Mutating a nanobody against a DUF493 protein

The target was a DUF493 domain-containing protein from Phycisphaerae, and the sequence used may represent just one domain of it. The binder, a 122-residue nanobody, was modelled against a site made of several strands, their neighbouring loops and a helical stretch near the N terminus.

Target sequence: MNNEMSSARPNFEYPCAWGYSLIAGQESHIHLAIRQTFGQHPVQIGELRKSSGGRWCAVNVDTTVTDESQRKSFLETLRKCVGIRYVL

Starting nanobody: QVQLAESGGGLVQAGGSLRLSCAASGRDAERLNMGWFRQAPGKERDFVAGIRWNGKITYYADSVKGRFTITRDNYKNTLYLQMDSLKPEDTAVYYCKGIYFDEDSGRVVDVWGQGTLVTVSS

The predicted pose of the binder on its target:
């Protein structure tokens, strides 16, 4: 998905702090996606929030990534998880 | 829908400094991923600097690293770009960009400001 700042060429120095914002229609899908993607990799999971209409759930996941490959692999895996609408 | 408004552009001599502001307003304005882009005459719009919505992660194009600093005031929902050691090649229209999840449409959307001109004279 093209949720990144397109045409950007960022230079991150690894290891670094990173974060993912997950959006889904069901809370259970967010929890499953986090378990499937991070396993035992340390994460801090923020407060789950619901849209005013109740149709959407969102959560922020903060972690540390060791290199670009891991950062992109986490993103790609999250995007493929069942029920995950967007990863920001 | 979020709206973005840039300010702070102007004419400055090489070696000088400017500070750009981008005020975000509207529902969901506090959850934007934001960044600065610039477009010099005859060129494509290029990335300058970005900051993630949580404020913890900043990143810069190589051409501005060490000279420009992106910051964000989450209370005011305002993005800043401090530009120091300006060079004539920094001359461009600078645009603020936001990316956010719009719960009404159920989609991730891009929003751009109108642009603010920065001219760096030698």
């Amino acid at each position: 998905m093209n949720n990144e700042m397109s045409s950007a060429r960022p230079n991150f120095e690894y290891p670094c702090a990173w974060g993912y914002s997950l959006i889904a229609g069901q809370e259970s899908h967010i929890h499953l996606a986090i378990r499937q993607t991070f396993g035992q990799h340390p994460v801090q999971i923020g407060e789950l929030r619901k849209s005013s209409g109740g149709r959407w759930c969102a959560v922020n996941v903060d972690t540390t990534v060791t290199d670009e490959s891991q950062r992109k692999s986490f993103l790609e895996t999250l995007r493929k998880c069942v029920g995950i609408r967007y990863v920001l | 829908q979020v709206q973005l408004a840039e300010s702070g552009g102007g004419l400055v001599q090489a070696g000088g400094s400017l500070r750009l502001s981008c005020a975000a307003s509207g529902r969901d304005a506090e959850r934007l991923n934001m960044g600065w882009f610039r477009q010099a005459p005859g060129k494509e719009r290029d990335f300058v600097a970005g900051i993630r919505w949580n404020g913890k992660i900043t990143y810069y194009a190589d051409s501005v690293k060490g000279r420009f600093t992106i910051t964000r005031d989450n209370y005011k929902n305002t993005l800043y770009l401090q530009m120091d050691s300006l060079k004539p090649e920094d001359t461009a229209v600078y645009y603020c960009k936001g990316i956010y999840f719009d719960e009404d449409s159920g989609r991730v959307v891009d929003v751009w400001g109108q642009g603010t001109l920065v001219t760096v004279s030698s």

All structures and effects on binding described here were computed, and none was measured. Residues are numbered sequentially along each chain, without an antibody numbering scheme.

At the start, the nanobody's CDR2 lay across target strand residues A17 to S21, N60 and D62. CDR3 reached target I23, W56, Y86 and L88, while framework residues F37 and F47 rested on the target's helical M5. Each mutant was made from, and compared with, the best design up to that point, called the reference. All mutations were in the nanobody.

1. Changing R to M at position 52 and I to W at position 57 was predicted to weaken binding. In the reference, binder R52 lay against target W18 and hydrogen-bonded to the backbone of target G19 and L88, while binder I57 touched target A17 and W18. The mutant could not be placed reliably. Methionine cannot donate those hydrogen bonds and tryptophan needs more room than isoleucine, so either change could have been responsible.

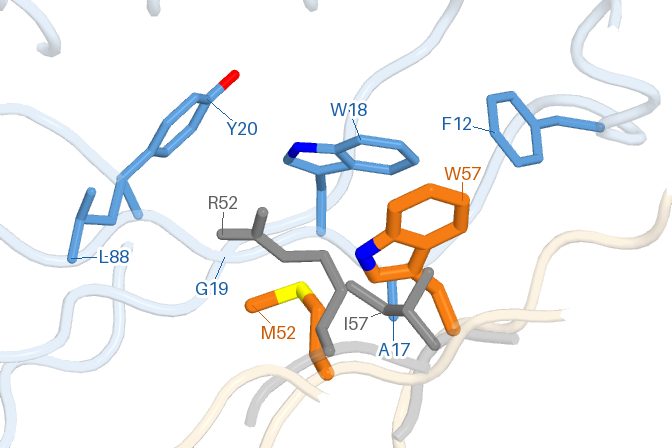
R52M and I57W near target W18, G19 and L88, with old side chains in gray, new ones in orange and target residues in blue. Each close-up shows one of several predicted models, with close polar atoms joined by dashes; a bond that most other predictions lack is treated as absent in the text.

2. The mutant with F to L at position 101, G to E at position 106 and R to L at position 107 was far less likely to bind, by the model. Binder F101 had contacted target I23, W56 and Y86, the G106 backbone had hydrogen-bonded to target R85, and R107 had only grazed the surface. No dependable pose emerged. Losing an aromatic ring or a flexible glycine may have unsettled CDR3.

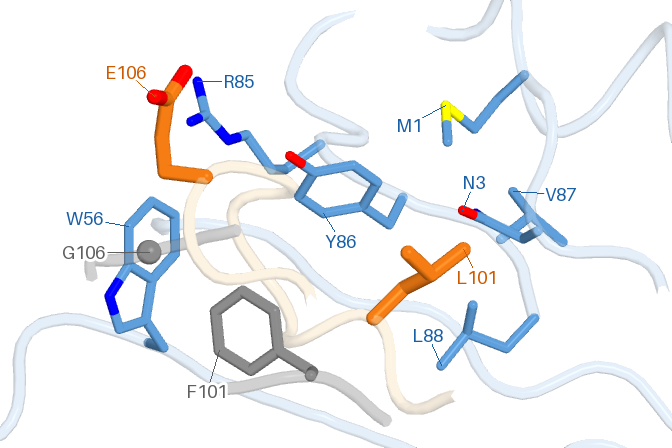
F101L and G106E, overlaid on the earlier design's pose, with target W56, R85 and Y86.

3. Together, E to W at position 30, N to D at position 33 and K to R at position 56 were expected to help, and this mutant became the reference. Binder E30 had made no lasting contact, whereas W30 spread over target I23, R49 to S51 and W56 to A58. An unfavorable approach between binder R31 and target R49, both positive, also disappeared. Binder D33 only brushed target M5, and R56 preserved the salt bridge to target D62. The broad indole ring, suited to covering nonpolar surface, was the likeliest contributor, though it was not tested alone.

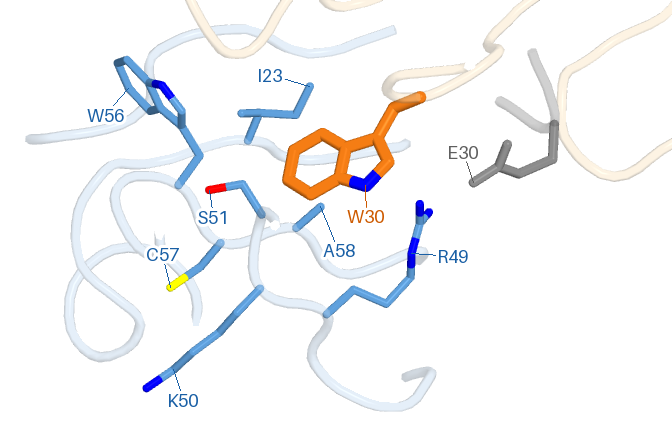
E30W with target I23, R49, W56 and A58, the old binder overlaid on the new pose.

4. A mutant combining W to V at position 53, Y to F at position 59 and F to M at position 101 underperformed in silico. Binder residue 53 exchanged target G19 to S21 and N60 for L88. F59 left target P10 but kept F12 and reached neighbours including M5 and W18, while M101 retained target I23 and W56 and added R85. Elsewhere, binder E103 lost contacts with target S51 and S52, and binder R31 again approached target R49. These indirect costs may have outweighed the new contacts.

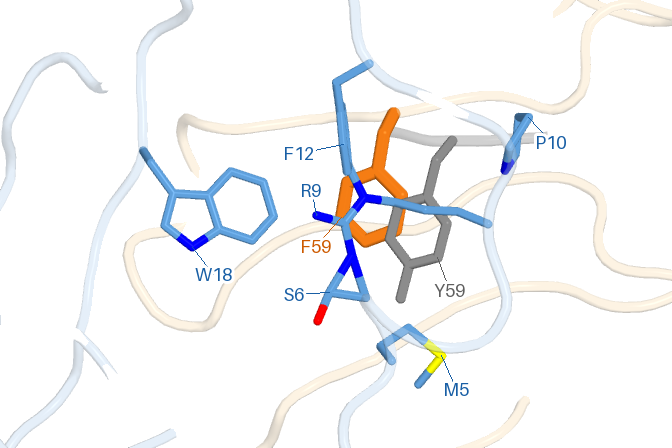
Y59F among target M5, P10, F12 and W18.

5. Mutating W to E at position 30 and I to V at position 99 was expected to hurt. The glutamate held none of the tryptophan's contacts, and binder R31 again sat near the like charge of target R49. The shorter V99 kept target M5 but lost N3, and the salt bridge from binder R56 to target D62 also went. The result was consistent with a useful role for W30, although two positions had changed.

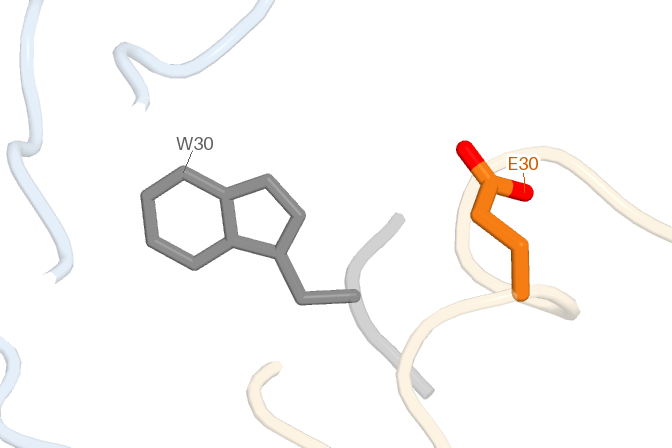
W30E, with the old binder overlaid on the new pose.

6. On its own, F to I at position 101 was predicted to weaken binding. Isoleucine still touched target I23 and W56, but binder R52, Y59 and E103 lost contacts with target W18, P10 and the S52 backbone, respectively. A branched side chain may have seated the nanobody differently from a flat ring, suggesting that hydrophobicity alone was not enough here.

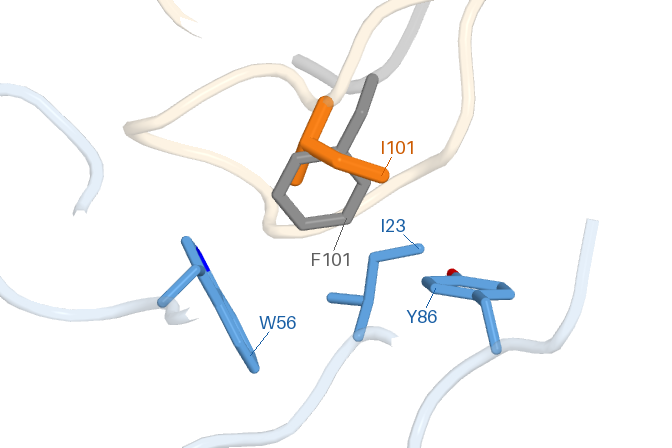
F101I beside target I23, W56 and Y86.

7. With Y to M at position 59 and G to I at position 106, the mutant underperformed by a wide margin in silico. M59 still met target P10 and F12, and I106 kept the backbone hydrogen bond to target R85 while adding contact with target W56. However, binder E103 lost hydrogen bonds to target S52 and W56, and binder W30 left target S51. Bulk in place of glycine may have distorted CDR3, but the contacts did not fully explain so large a drop.

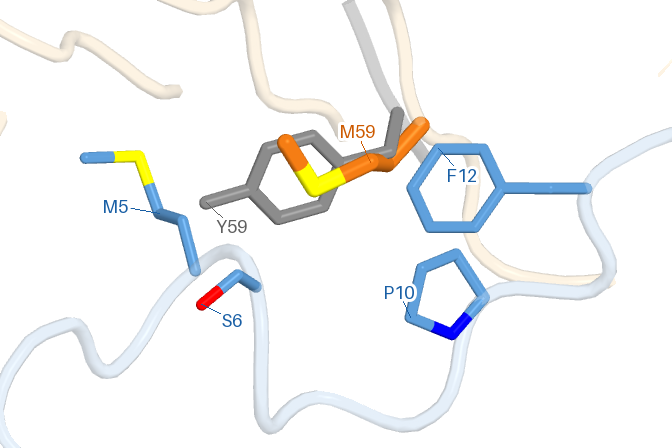
Y59M beside target M5, P10 and F12.

8. Changing R to K at position 52, G to Y at position 106 and R to G at position 107 made binding much less likely, by the model. No trustworthy pose was found. Removing binder R107 took away a positive charge near target R85, but any benefit was evidently outweighed. Lysine keeps arginine's charge without its flat array of hydrogen-bond donors, so it may have failed to bridge the target backbone at G19 and L88. Tyrosine at 106 could also have strained the loop.

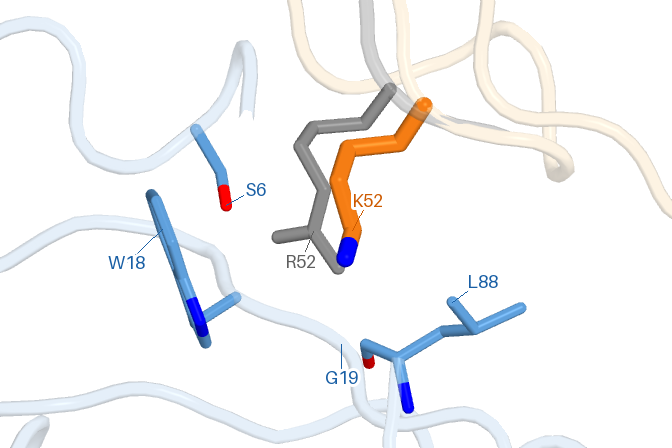
R52K near target W18, G19 and L88.

9. The pair K to Y at position 97 and I to V at position 99 was predicted to strengthen binding, and both were carried forward. Binder K97 had rested on target M5. Y97 lay against both E4 and M5 of the target helix and hydrogen-bonded to the E4 backbone, while V99 kept target N3 and gave up M5. Binder F37 also gained target E4 and A8, and binder D33 formed a salt bridge with target R9. Tyrosine's ring and hydroxyl plausibly suited the helix, though the two mutations' shares were not separated.

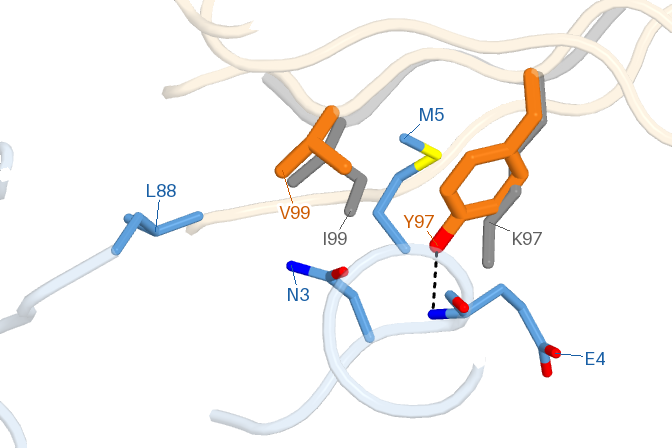
K97Y and I99V with target N3, E4, M5 and L88.

10. Mutating D to Y at position 104 left predicted binding about the same, so the reference kept its aspartate. Both residues hydrogen-bonded to target R55 through their own backbone. A contact that does not use the side chain can survive a large chemical change, which probably explained the tolerance.

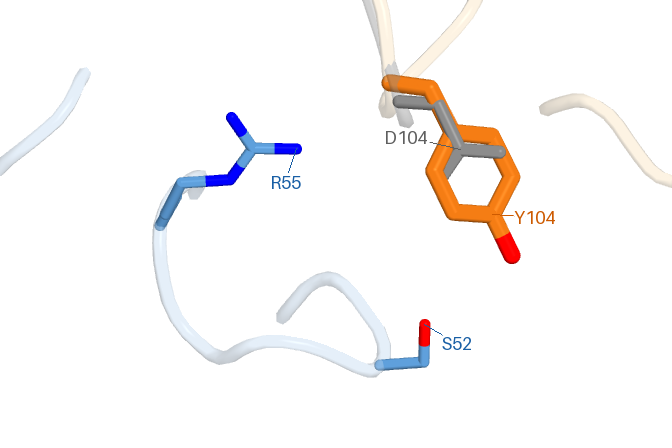
D104Y near target S52 and R55.

11. Introducing G to L at position 50 and V to F at position 108 was expected to hurt badly. Binder G50 had just skimmed target M5, whereas V108 had nestled against target M1, Y86 and L88, with a backbone hydrogen bond to Y86. The mutant had no reliable placement. Both mutations added considerable volume, so crowding at either site was a reasonable guess.

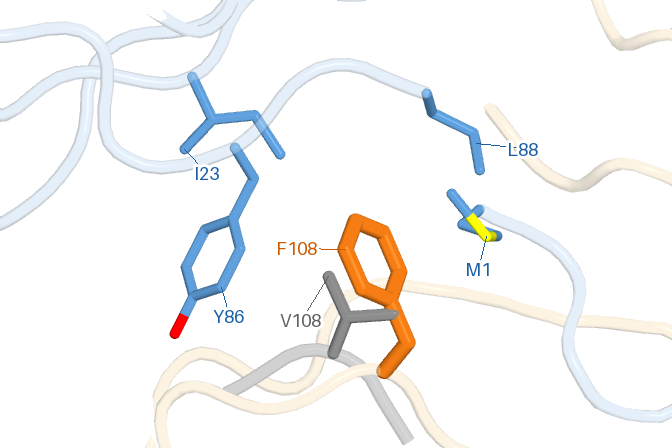
V108F among target M1, I23, Y86 and L88.

12. The combination of W to E at position 30, I to P at position 57 and Y to K at position 97 was predicted to weaken binding greatly. E30 abandoned the patch around target R49 and W56, and K97 kept target M5 but lost its hold on E4. The salt bridge from binder D33 to target R9 vanished too. P57 still touched target W18 and added F12, although proline restricts the backbone. Loosening two separate parts of the interface at once probably contributed to the size of the loss.

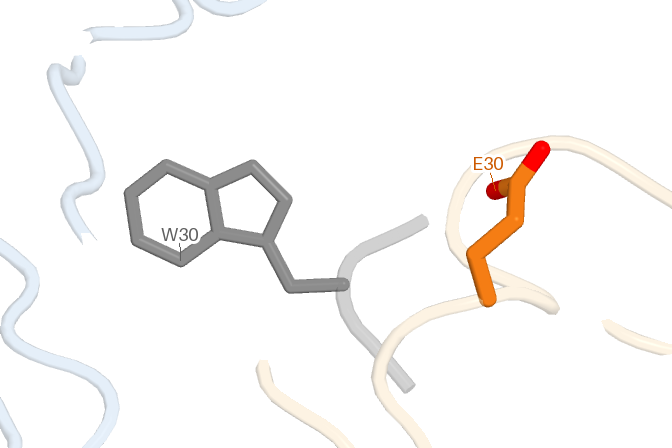
W30E, shown with the old binder superimposed on the new pose.

13. A mutant carrying R to Q at position 52, V to L at position 99 and E to Q at position 103 was far less likely to bind, by the model. In the reference, binder R52 bonded to the target backbone at G19 and L88, V99 touched target N3, and E103 hydrogen-bonded to target S52 and W56. Without a credible mutant pose, the cause stayed uncertain. Glutamine is shorter than arginine and uncharged, and like methionine and lysine it may have been a poor substitute at 52.

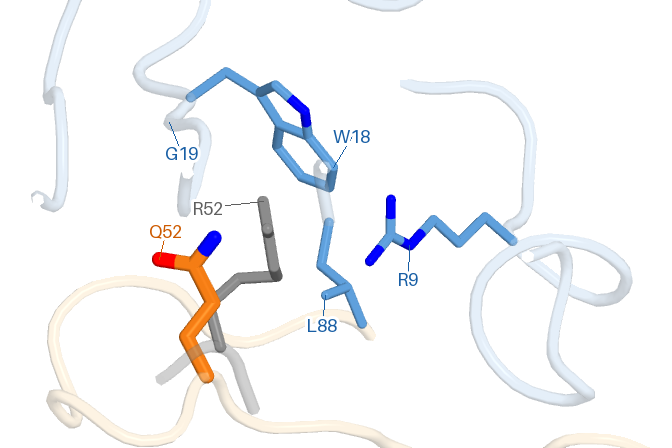
R52Q, overlaid on the earlier design's pose, with target R9, W18, G19 and L88.

14. Changing G to F at position 35, Y to S at position 59 and V to H at position 108 gave a mutant that severely underperformed in silico. Its position on the target could not be established. Binder Y59 had covered target M5, R9, P10, F12 and W18, a surface too broad for serine. Phenylalanine added bulk where G35 had lightly touched target M5, and histidine brought polarity to the contact with target M1, Y86 and L88. Any of these could have mattered.

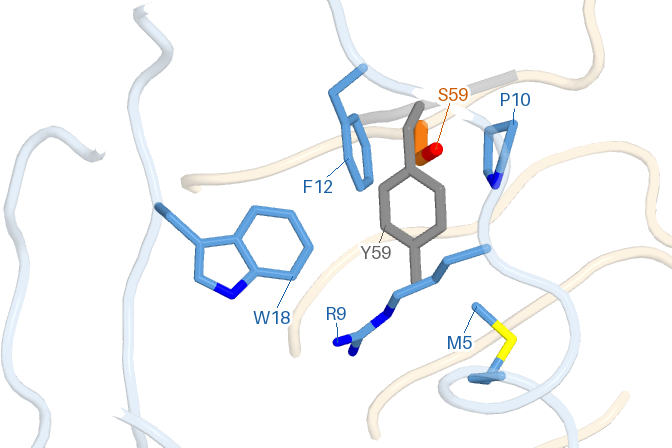
Y59S, overlaid on the earlier design's pose, with target R9, P10, F12 and W18.

15. The single mutation W to G at position 53 outperformed the reference in silico and was kept. Binder W53 had lain on target G19, Y20, S21 and N60, and glycine made no persistent contact in its place. Other binder residues gained, however: L32 reached target I23, D33 reached M5, and N54 reached N60. The large ring may have held its neighbours away from the strands, or glycine may have let CDR2 relax. Touching the target did not necessarily make a side chain useful.

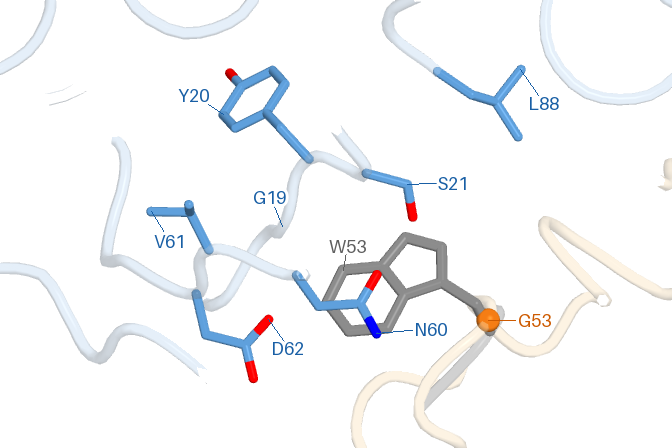
W53G beside target G19, Y20, S21 and N60.

16. Changing N to S at position 54 was expected to help, and the mutant became the reference. Like asparagine, serine sat against target N60 and hydrogen-bonded to target D62. In addition, the backbone of binder G53 now hydrogen-bonded to target N60. The shorter polar side chain presumably let the loop draw closer while preserving its existing bond.

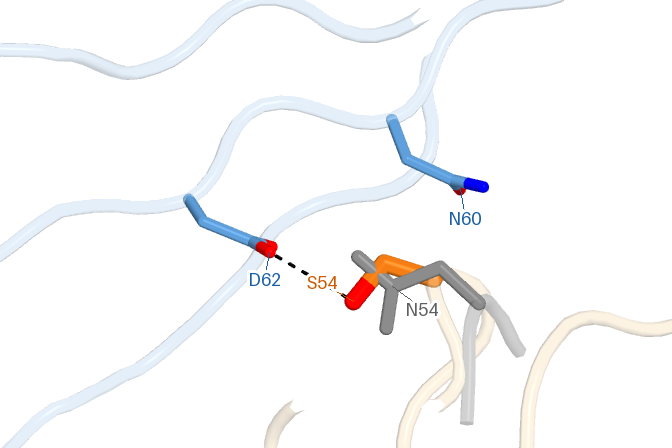
N54S with target N60 and D62.

17. Together, A to R at position 29 and G to P at position 35 were predicted to weaken binding sharply. The old residues had only grazed target R49 and M5, respectively, and neither replacement made a stable contact. The nanobody shifted: its D33 and F47 lost target M5 and its F37 lost target E4, despite new contacts such as binder W112 with M5. Proline may have disturbed the nanobody strand facing the helix, and arginine may have been unwelcome near target R49.

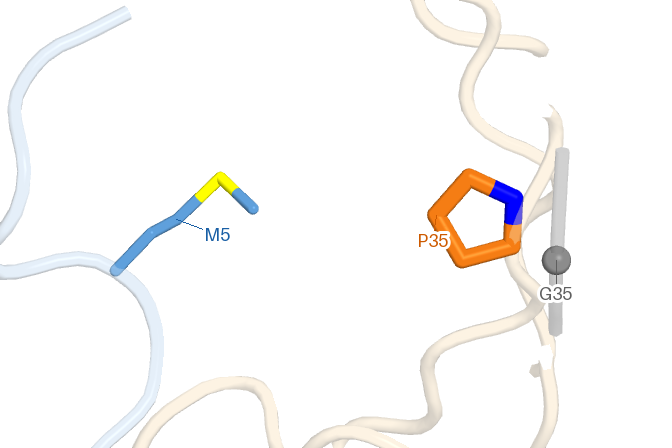
G35P near target M5.

18. Alone, F to L at position 101 made the nanobody much less likely to bind, by the model. Phenylalanine had contacted target I23, W56 and Y86, but leucine reached only I23. Binder L32 and S54 also lost their packing against target I23 and N60, and a new hydrogen bond from binder R56 to target Q44 did not compensate. As with isoleucine, an aliphatic side chain seemed unable to replace the ring among the target's aromatic residues.

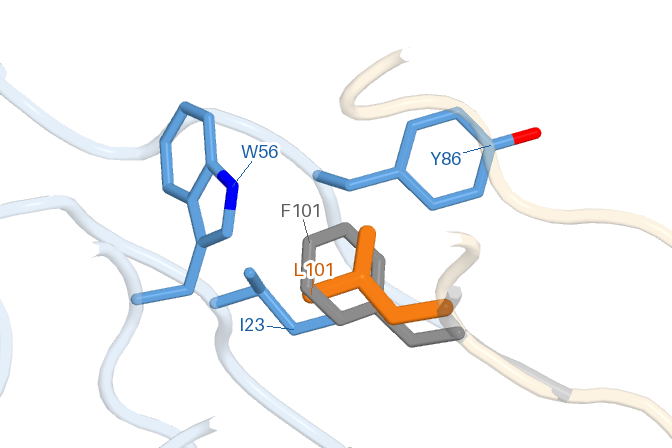
F101L beside target I23, W56 and Y86.

The best design overall was mutant 16, which had a confidently modelled interface and was predicted to be far more likely to bind than the start. It carried E to W at position 30, N to D at 33, W to G at 53, N to S at 54, K to R at 56, K to Y at 97 and I to V at 99.

Final nanobody: QVQLAESGGGLVQAGGSLRLSCAASGRDAWRLDMGWFRQAPGKERDFVAGIRGSGRITYYADSVKGRFTITRDNYKNTLYLQMDSLKPEDTAVYYCYGVYFDEDSGRVVDVWGQGTLVTVSS

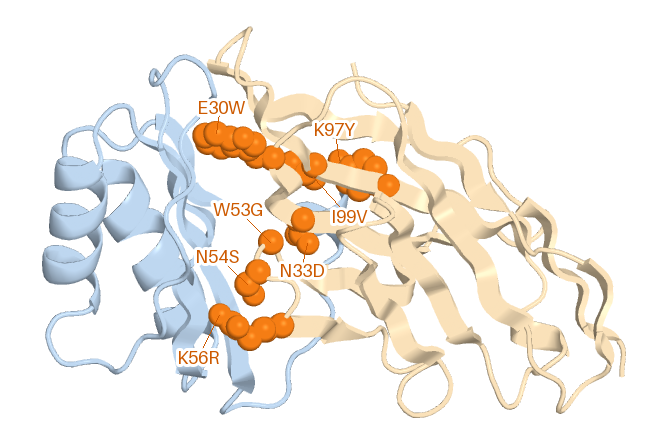
The whole final complex, with the target in pale blue, the binder in pale orange and side chains that differ from the start as orange spheres.

Against this target, the predictions favored aromatic side chains on several patches. Binder F101, against target I23, W56 and Y86, had the most direct support, because isoleucine and leucine each fared worse as single mutations. W30 over the target's R49 to S51 loop and adjoining strand, Y97 on target E4 and M5, and Y59 near target P10, F12 and W18 were supported only by combined mutations. Framework F37 and F47 completed the nonpolar cover of the target helix.

Along the target strands, the predictions favored a compact, polar CDR2, with glycine at 53 and serine at 54 close to target N60 and D62. The best design also had arginine at 56 paired with target D62, and arginine at 52 bonded to the target backbone at G19 and L88. In CDR3, it kept E103 against target S51 and S52, while position 104 tolerated tyrosine.

The predictions argued against aliphatic replacements at binder position 101 and against tryptophan at 53. More tentatively, since these changes always came with others, they disfavored replacing binder R52 or enlarging its G35, G50, G106 and V108.